Scientist: The target is the glutaredoxin domain of chloroplastic monothiol glutaredoxin-S14 from Arabidopsis thaliana.

Its sequence, whose residues take no prefix, is: KDTLEKLVNSEKVVLFMKGTRDFPMCGFSNTVVQILKNLNVPFEDVNILENEMLRQGLKEYSNWPTFPQLYIGGEFFGGCDITLEAFKTGELQEEVEKAMCS

The starting antibody Fv, numbered sequentially along its heavy (H:) and light (L:) chains, is: VH: QVQLVQSGAEVKKPGASVKVSCKASGYTFTDPNINWVRQAPRQGLEWMGMISPSSGETRYAQKFKDRVTMTRDTSTSTVYMELSSLRSEDTAVYYCARQLETPSAPFALDYWGQGTLVTVSS VL: DIVMTQTPLSLSVTPGQPASISCRSSESLTEGAALAFLYWYLHKPGQPPQLLIYLASYRASGVPDRFSGSGSGTDFTLKISRVEAEDVGVYYCMQNLEIPPTFGGGTKVEIK

Modelled complex:
Amino acid sequence: KDTLEKLVNSEKVVLFMKGTRDFPMCGFSNTVVQILKNLNVPFEDVNILENEMLRQGLKEYSNWPTFPQLYIGGEFFGGCDITLEAFKTGELQEEVEKAMCS
Amino acid sequence: QVQLVQSGAEVKKPGASVKVSCKASGYTFTDPNINWVRQAPRQGLEWMGMISPSSGETRYAQKFKDRVTMTRDTSTSTVYMELSSLRSEDTAVYYCARQLETPSAPFALDYWGQGTLVTVSS
Amino acid sequence: DIVMTQTPLSLSVTPGQPASISCRSSESLTEGAALAFLYWYLHKPGQPPQLLIYLASYRASGVPDRFSGSGSGTDFTLKISRVEAEDVGVYYCMQNLEIPPTFGGGTKVEIK
Repeated sequence: KDTLEKLVNSEKVVLFMKGTRDFPMCGFSNTVVQILKNLNVPFEDVNILENEMLRQGLKEYSNWPTFPQLYIGGEFFGGCDITLEAFKTGELQEEVEKAMCS
Repeated sequence: QVQLVQSGAEVKKPGASVKVSCKASGYTFTDPNINWVRQAPRQGLEWMGMISPSSGETRYAQKFKDRVTMTRDTSTSTVYMELSSLRSEDTAVYYCARQLETPSAPFALDYWGQGTLVTVSS
Repeated sequence: DIVMTQTPLSLSVTPGQPASISCRSSESLTEGAALAFLYWYLHKPGQPPQLLIYLASYRASGVPDRFSGSGSGTDFTLKISRVEAEDVGVYYCMQNLEIPPTFGGGTKVEIK
């Protein structure tokens, strides 16, 4: 919806997750947080456990059934598996740099 | 080398409180969360809660929520776990453990303190 | 809470022989991701617990290659290819997919 569009574009990097960056509530969410912290990436974290409509709406919006969900430059990048793989190959760093500098 | 050094053994009476310290060294104290885990005699390991040393935020296991308080002192790189209203079933070895901070090995409890025996007896 | 069930409760092993420990979770530890948030610890007498295996199958730093972990979903296994005297202790699996982290009941490994 319009609200989801606004939210995914609110910052250059937005992470929808279970819990918060300081207290992730699941291991998958924690993995993405630690990757972003390791890369020193500024990001906005949004705890979807506090809003069931947001949680369900994001599953439909991204066509991705699980959390975390990482958005870079307003575009869905992936969940934990995709983000971790991109971090290992260096592709995540490149995508973030493009978003920050574009 | 990463080390977590805990305070010494304590003997307490029922109804009292105990405060166990855990001093960290060999890494950046504020980055990883510290967890507390206990083991009663002839029992398994039981998670009690965790604390973020950077913010002081805590999460407690429901069983201990009303009796446990975890705090930290960043100037001494020390976390504390205080358990109040002690009962005989609180007799246990209490461990602090560091949550691994790397992206490739998240959520592991990689370094543990030596343990602190707390004995609750009348 | 996710319940972790370990079997057997104890093992008595001839030195140099293999050992196998099973851990089963009440819920899948691989929800929509390749990672399995399953960890193995060894608690030797007089020492704190020691991380052996993280994310089901990766050995922690300094852990000999005779230790291996495998499994996915709800069923996980720790294997010791050749048990040595220093491997004596109680082995625990732990899930840390969701708070609260929970442990299996432990498996005591002894030398015959």

Colleague: All structures and outcomes here are computed predictions, with no binding measurements behind them.

Scientist: Is this binder improved by H:T58L?

Colleague: It appears not; predicted binding hardly changes. Threonine and leucine alike only graze F23 from this CDR-H2 position. New contacts elsewhere, including a hydrogen bond from H:E57 to T20, bring no clear benefit, so the starting design remains the parent.

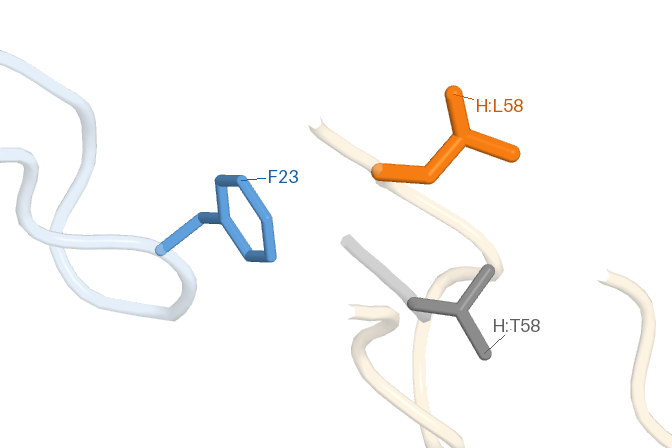
H:T58L beside target F23, with the old side chain gray, the new one orange and the target's residues blue. Only one of the repeated predictions is pictured each time, with dashes for its possible hydrogen bonds; the description keeps to bonds found in a majority of the models.

Scientist: Does H:F107N reduce the binder's affinity for the target?

Colleague: No, predicted affinity rises sharply. In CDR-H3, the phenylalanine lies against C26, G27 and N30. Asparagine trades that packing for a hydrogen bond to N30, and H:E101 gains one to N30 too. This part of the target helix seems to prefer a small polar partner to an aromatic ring. The variant becomes the parent.

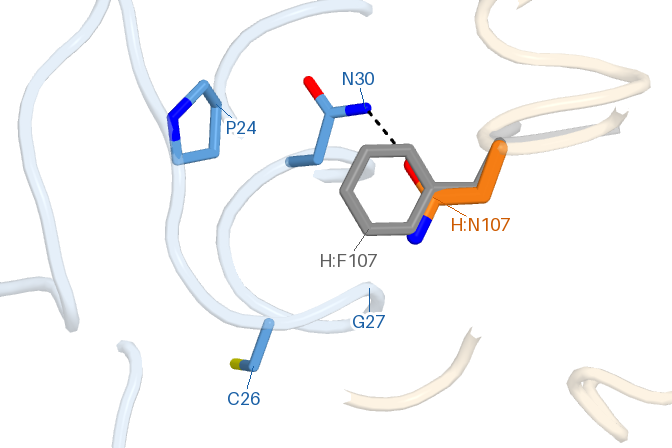
H:F107N with target P24, C26, G27 and N30.

Scientist: Does the variant with H:E57V and L:L97T bind less or more avidly than the parent?

Colleague: Far less avidly, by prediction. In the parent, H:E57 rests against F23, while L:L97 in CDR-L3 meets F28 and makes a backbone-to-backbone hydrogen bond with G27. The variant cannot be placed reliably on the target, so its contacts offer no explanation. Both substitutions are dropped.

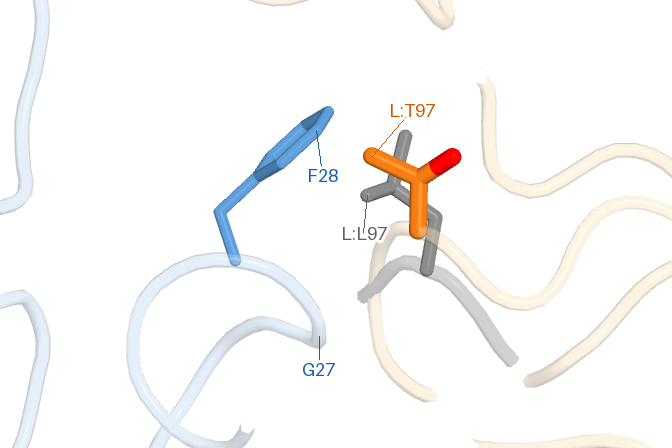
L:L97T with target G27 and F28.

Scientist: How does the variant with H:S54K and H:P106I compare with the parent in affinity?

Colleague: It slightly outperforms the parent in the prediction. In CDR-H2, serine hardly reaches D22, whereas the longer, positive lysine lies against it and forms a salt bridge. In CDR-H3, proline skims N30 and T31, while isoleucine packs against N30 and Q34. H:P103 loses contact with N38 and F87, which may limit the gain. Either substitution could be responsible, and both carry forward.

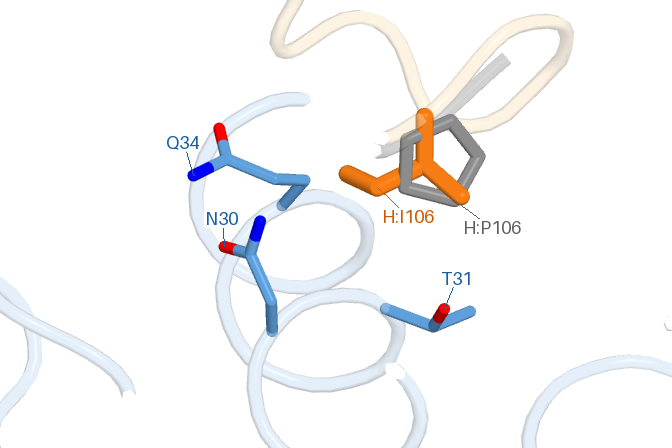
H:P106I with target N30, T31 and Q34.

Scientist: Is the binder improved by H:M50T with H:K54H?

Colleague: It appears not; modelled binding stays level, and the parent stands. Threonine keeps the methionine's contact with F23. Histidine still lies against D22, with a hydrogen bond replacing the salt bridge, which suggests that D22 accepts either kind of polar partner.

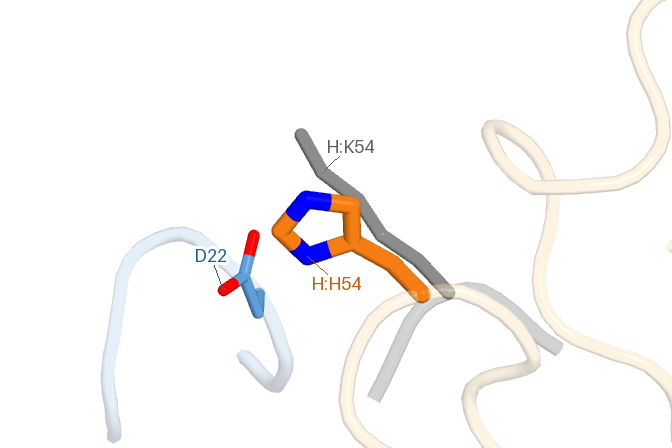
H:K54H with target D22.

Scientist: Do H:E101S and H:P103V together reduce affinity?

Colleague: No, predicted affinity increases, and this becomes the parent. Serine keeps contact with Q34 but gives up the glutamate's hydrogen bonds to N30 and Q34. Valine covers Q34 and I35 as proline does. These contacts don't explain the gain; removing a charge or a rigid proline might let CDR-H3 settle more comfortably.

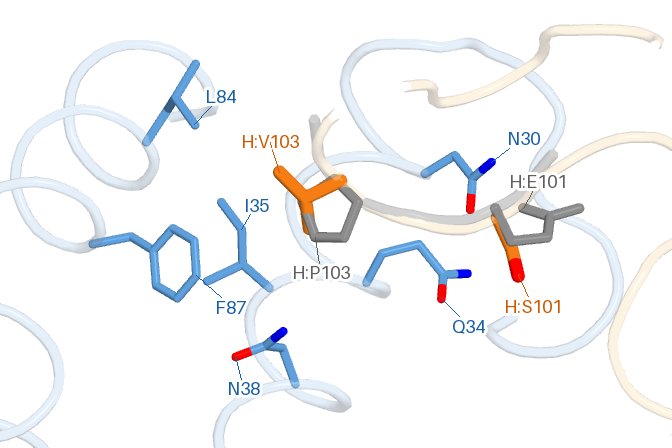
H:P103V and H:E101S with target N30, Q34, I35, N38, L84 and F87.

Scientist: Does the H:V103Y variant bind less or more avidly than the parent?

Colleague: About equally avidly, as modelled. Valine contacts Q34 and I35, whereas the larger tyrosine contacts I35 and F87. Meanwhile H:S101 loses its packing with Q34, and H:I106 with T31. The extra reach may be offset by those losses, and valine stays.

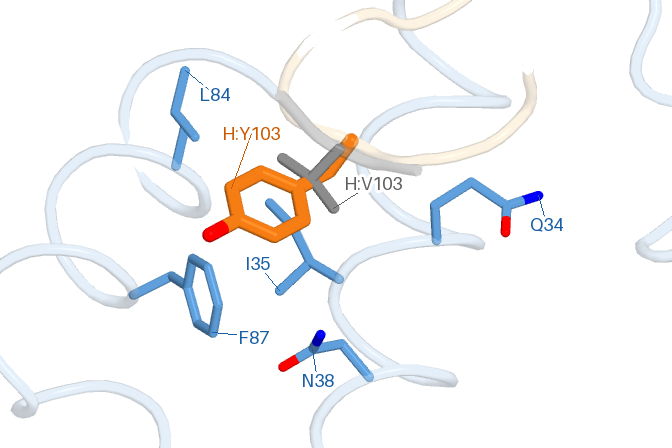
H:V103Y with target Q34, I35, N38, L84 and F87.

Scientist: How does H:R59M with L:L97W compare with the parent?

Colleague: Its predicted affinity falls far short, so neither is kept. Methionine retains the arginine's contacts with F23 and M25, and tryptophan retains the G27 backbone bond and F28 contact. H:I106 loses T31, but hydrogen bonds to T20 and D22 appear elsewhere, so the contacts don't account for the drop. Tryptophan may be too bulky here, though its effect isn't isolated.

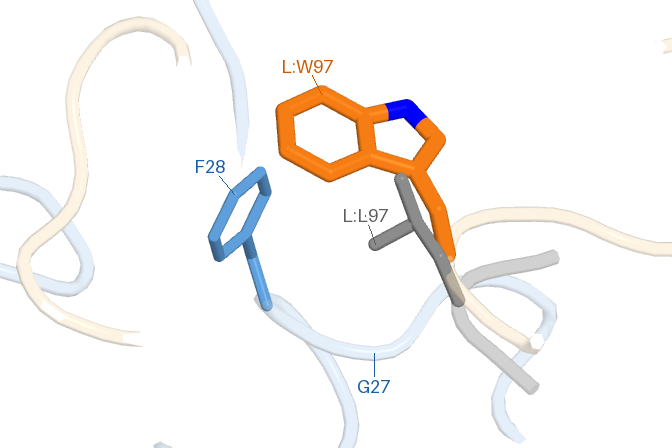
L:L97W with target G27 and F28.

Scientist: Is the binder improved by H:S101L with L:E31V?

Colleague: It appears not; predicted binding worsens greatly, and the parent stands. Serine sits against Q34, but leucine only brushes N30 and Q34. In CDR-L1, valine keeps the glutamate's F28 contact and adds C80 and D81. A hydrophobic leucine facing two polar amides is a plausible cause, although valine could contribute.

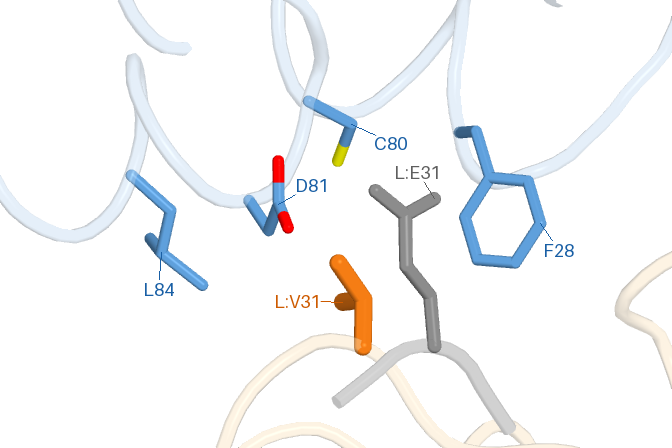
L:E31V with target F28, C80, D81 and L84.

Scientist: Does H:A108V reduce affinity?

Colleague: No, computed affinity increases. Neither alanine nor valine makes a lasting contact with the target from this CDR-H3 position. However, H:S101 gains a hydrogen bond to N30, and H:V103 adds packing against N38 and F87. The larger side chain may support the loop in a shape that presents its neighbours better. This is the new parent.

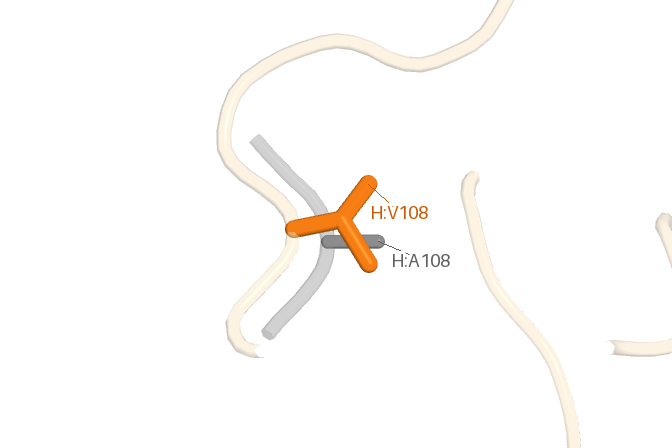
H:A108V, with no target residue close enough to be drawn.

Scientist: With H:R59L and H:S101N, does the variant bind less or more avidly?

Colleague: About equally avidly, by prediction, so the parent stays. Leucine meets F23 and M25 as arginine does, suggesting that the charge is dispensable. Asparagine preserves the serine's N30 hydrogen bond and Q34 contact, as suits another polar side chain. Elsewhere, H:N33 gains packing with F23, and H:K54 loses packing with D22.

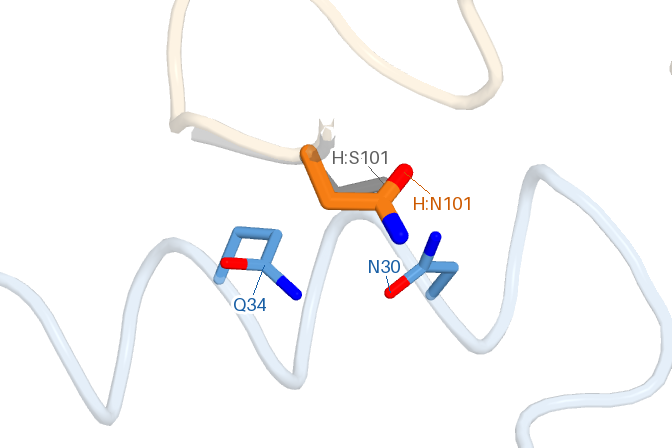
H:S101N with target N30 and Q34.

Scientist: How does H:T102S with L:I99P compare with the parent in affinity?

Colleague: It matches the parent closely in the prediction and isn't carried forward. Serine, like threonine, only skims Q34. In CDR-L3, proline takes over the isoleucine's nonpolar contact with M25. A new hydrogen bond from L:E31 to T66 brings no evident advantage.

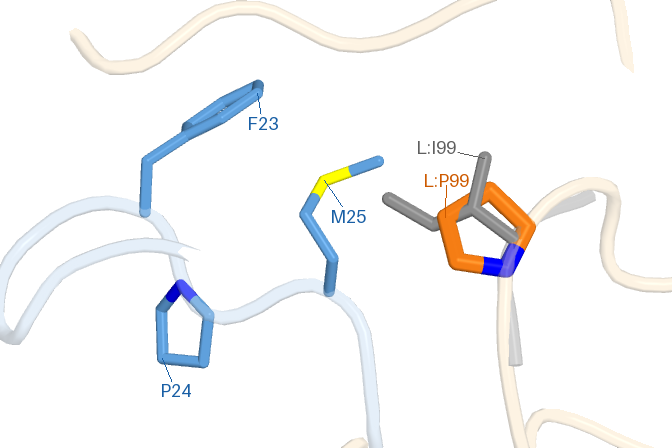
L:I99P with target F23, P24 and M25.

Scientist: Is the binder improved when L:I99P comes with H:S55T instead?

Colleague: It appears not; expected binding is much the same. Proline again contacts M25. In CDR-H2, threonine reaches D22 where serine has no stable contact, but this added packing seems to count for little. The parent is unchanged.

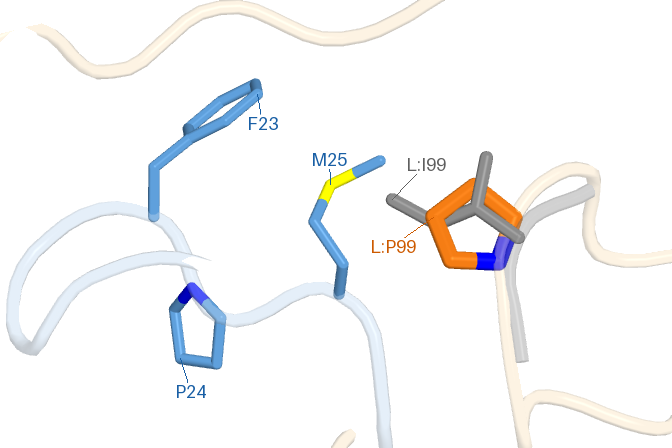
L:I99P beside target F23, P24 and M25.

Scientist: Do H:T102Y and L:I99Q reduce affinity?

Colleague: Yes, predicted affinity decreases, and both are dropped. Tyrosine still only grazes Q34. Glutamine keeps the M25 contact and adds a backbone-to-backbone hydrogen bond with it, while L:E98 gains a salt bridge with K18. Those gains don't explain the decline. A polar amide against methionine may be costly, but so may the tyrosine's bulk.

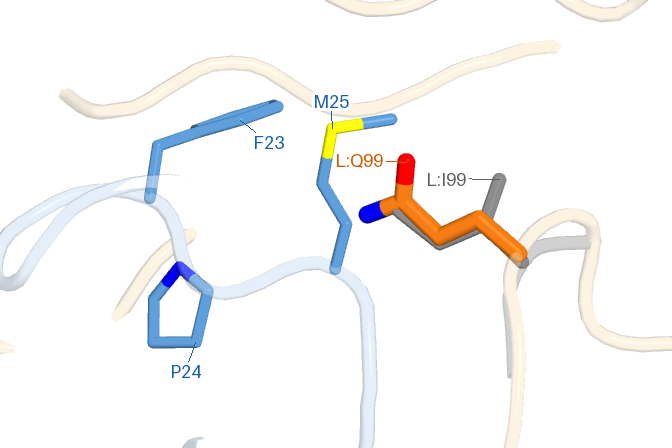
L:I99Q with target F23, P24 and M25.

Scientist: Does the variant with L:E31R and L:A34W bind less or more avidly?

Colleague: About equally avidly, as computed. The parent's glutamate now contacts F28, C80 and D81, with its negative charge close to that of D81. Arginine removes this pairing, meets F28 and T66, and hydrogen bonds to the F67 backbone. Tryptophan covers D81 and L84, where alanine scarcely reaches K88. The chemistry looks favorable, yet gives no clear gain, and the parent stays.

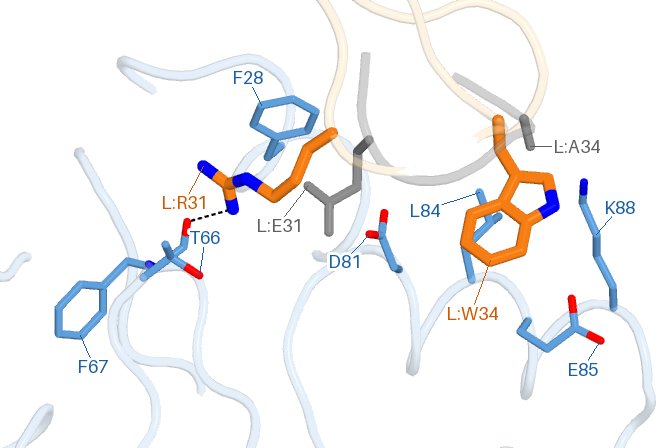
L:E31R and L:A34W with target F28, T66, F67, D81, L84, E85 and K88.

Scientist: How does the H:S52H variant compare with the parent?

Colleague: Its modelled affinity is a close match. Histidine keeps the serine's F23 contact and adds D22, but H:K54 loses both its packing and its salt bridge there, and H:D31 comes near the like-charged D22. One CDR-H2 contact seems to displace another, and serine is retained.

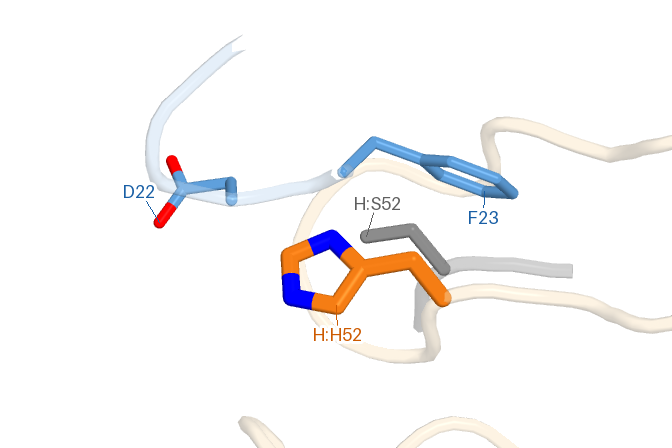
H:S52H with target D22 and F23.

Scientist: Is the binder improved by L:E31Y?

Colleague: It appears not; predicted binding holds steady, and glutamate stays. Tyrosine lies against F28 and D81 without a negative charge, but loses C80. Any repulsion between the glutamate and D81 may therefore be minor.

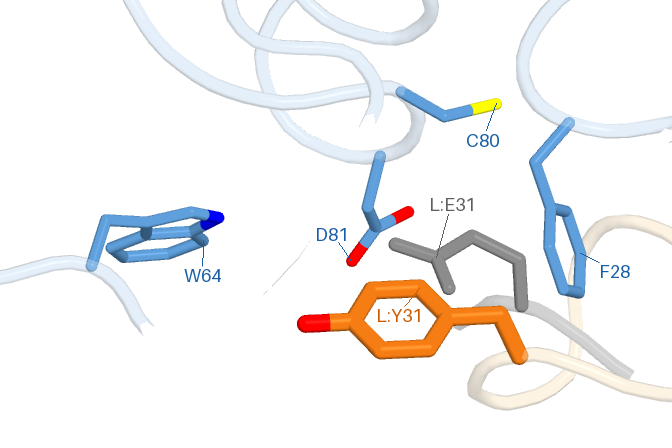
L:E31Y with target F28, W64, C80 and D81.

Scientist: Do H:I51M and L:E31L reduce affinity?

Colleague: No, computed affinity seems steady. In CDR-H2, methionine is as marginal to F23 as isoleucine. Leucine preserves the contacts with F28, C80 and D81 while removing the charge, again suggesting that this charge matters little. Neither substitution is kept.

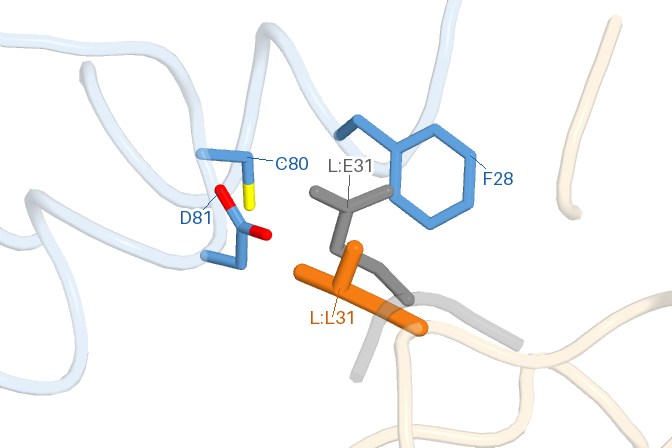
L:E31L with target F28, C80 and D81.

Scientist: Does the L:A34L variant bind less or more avidly than the parent?

Colleague: About equally avidly, by prediction, so alanine remains. Alanine just brushes K88, while leucine lies against D81 and L84, as tryptophan does. Covering more of this helix from CDR-L1 seems to add little.

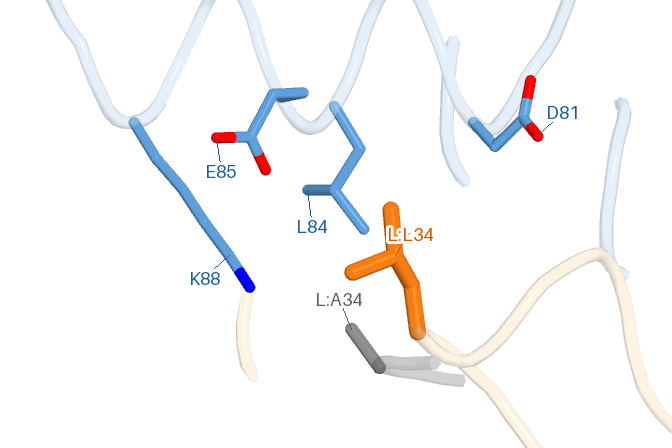
L:A34L with target D81, L84, E85 and K88.

Scientist: Which design is best overall?

Colleague: The one carrying H:S54K, H:E101S, H:P103V, H:P106I, H:F107N and H:A108V. It is predicted to bind far better than the start, and its interface is modelled with confidence.

Its sequence is: VH: QVQLVQSGAEVKKPGASVKVSCKASGYTFTDPNINWVRQAPRQGLEWMGMISPKSGETRYAQKFKDRVTMTRDTSTSTVYMELSSLRSEDTAVYYCARQLSTVSAINVLDYWGQGTLVTVSS VL: DIVMTQTPLSLSVTPGQPASISCRSSESLTEGAALAFLYWYLHKPGQPPQLLIYLASYRASGVPDRFSGSGSGTDFTLKISRVEAEDVGVYYCMQNLEIPPTFGGGTKVEIK

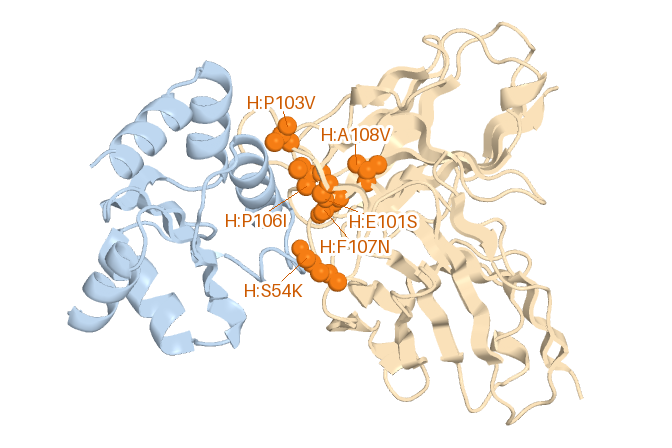
The whole final complex, with the target pale blue, the binder pale orange and the side chains that differ from the start as orange spheres.

Scientist: What does this target want from a binder?

Colleague: The predictions favor compact polar partners for N30, above all H:N107, with serine or asparagine at H:101. Around them, they favor nonpolar packing: H:I106 against N30 and Q34, and H:V103 against Q34, I35, N38 and F87. H:V108 appears to help indirectly.

At the target loop, H:M50, H:S52, H:E57 and H:R59 surround F23. D22 takes a salt bridge or hydrogen bond from H:54, and M25 suits a nonpolar isoleucine or proline at L:99. L:L97 and L:F37 hold G27 and F28, while L:L35 covers T31 and L84.

The predictions also favor keeping leucine at L:97 and avoiding leucine at H:101, tyrosine at H:102 and glutamine at L:99, though each warning comes from paired substitutions. Extra bulk at L:34 or H:52, or removing the charge at L:31, brings no predicted gain.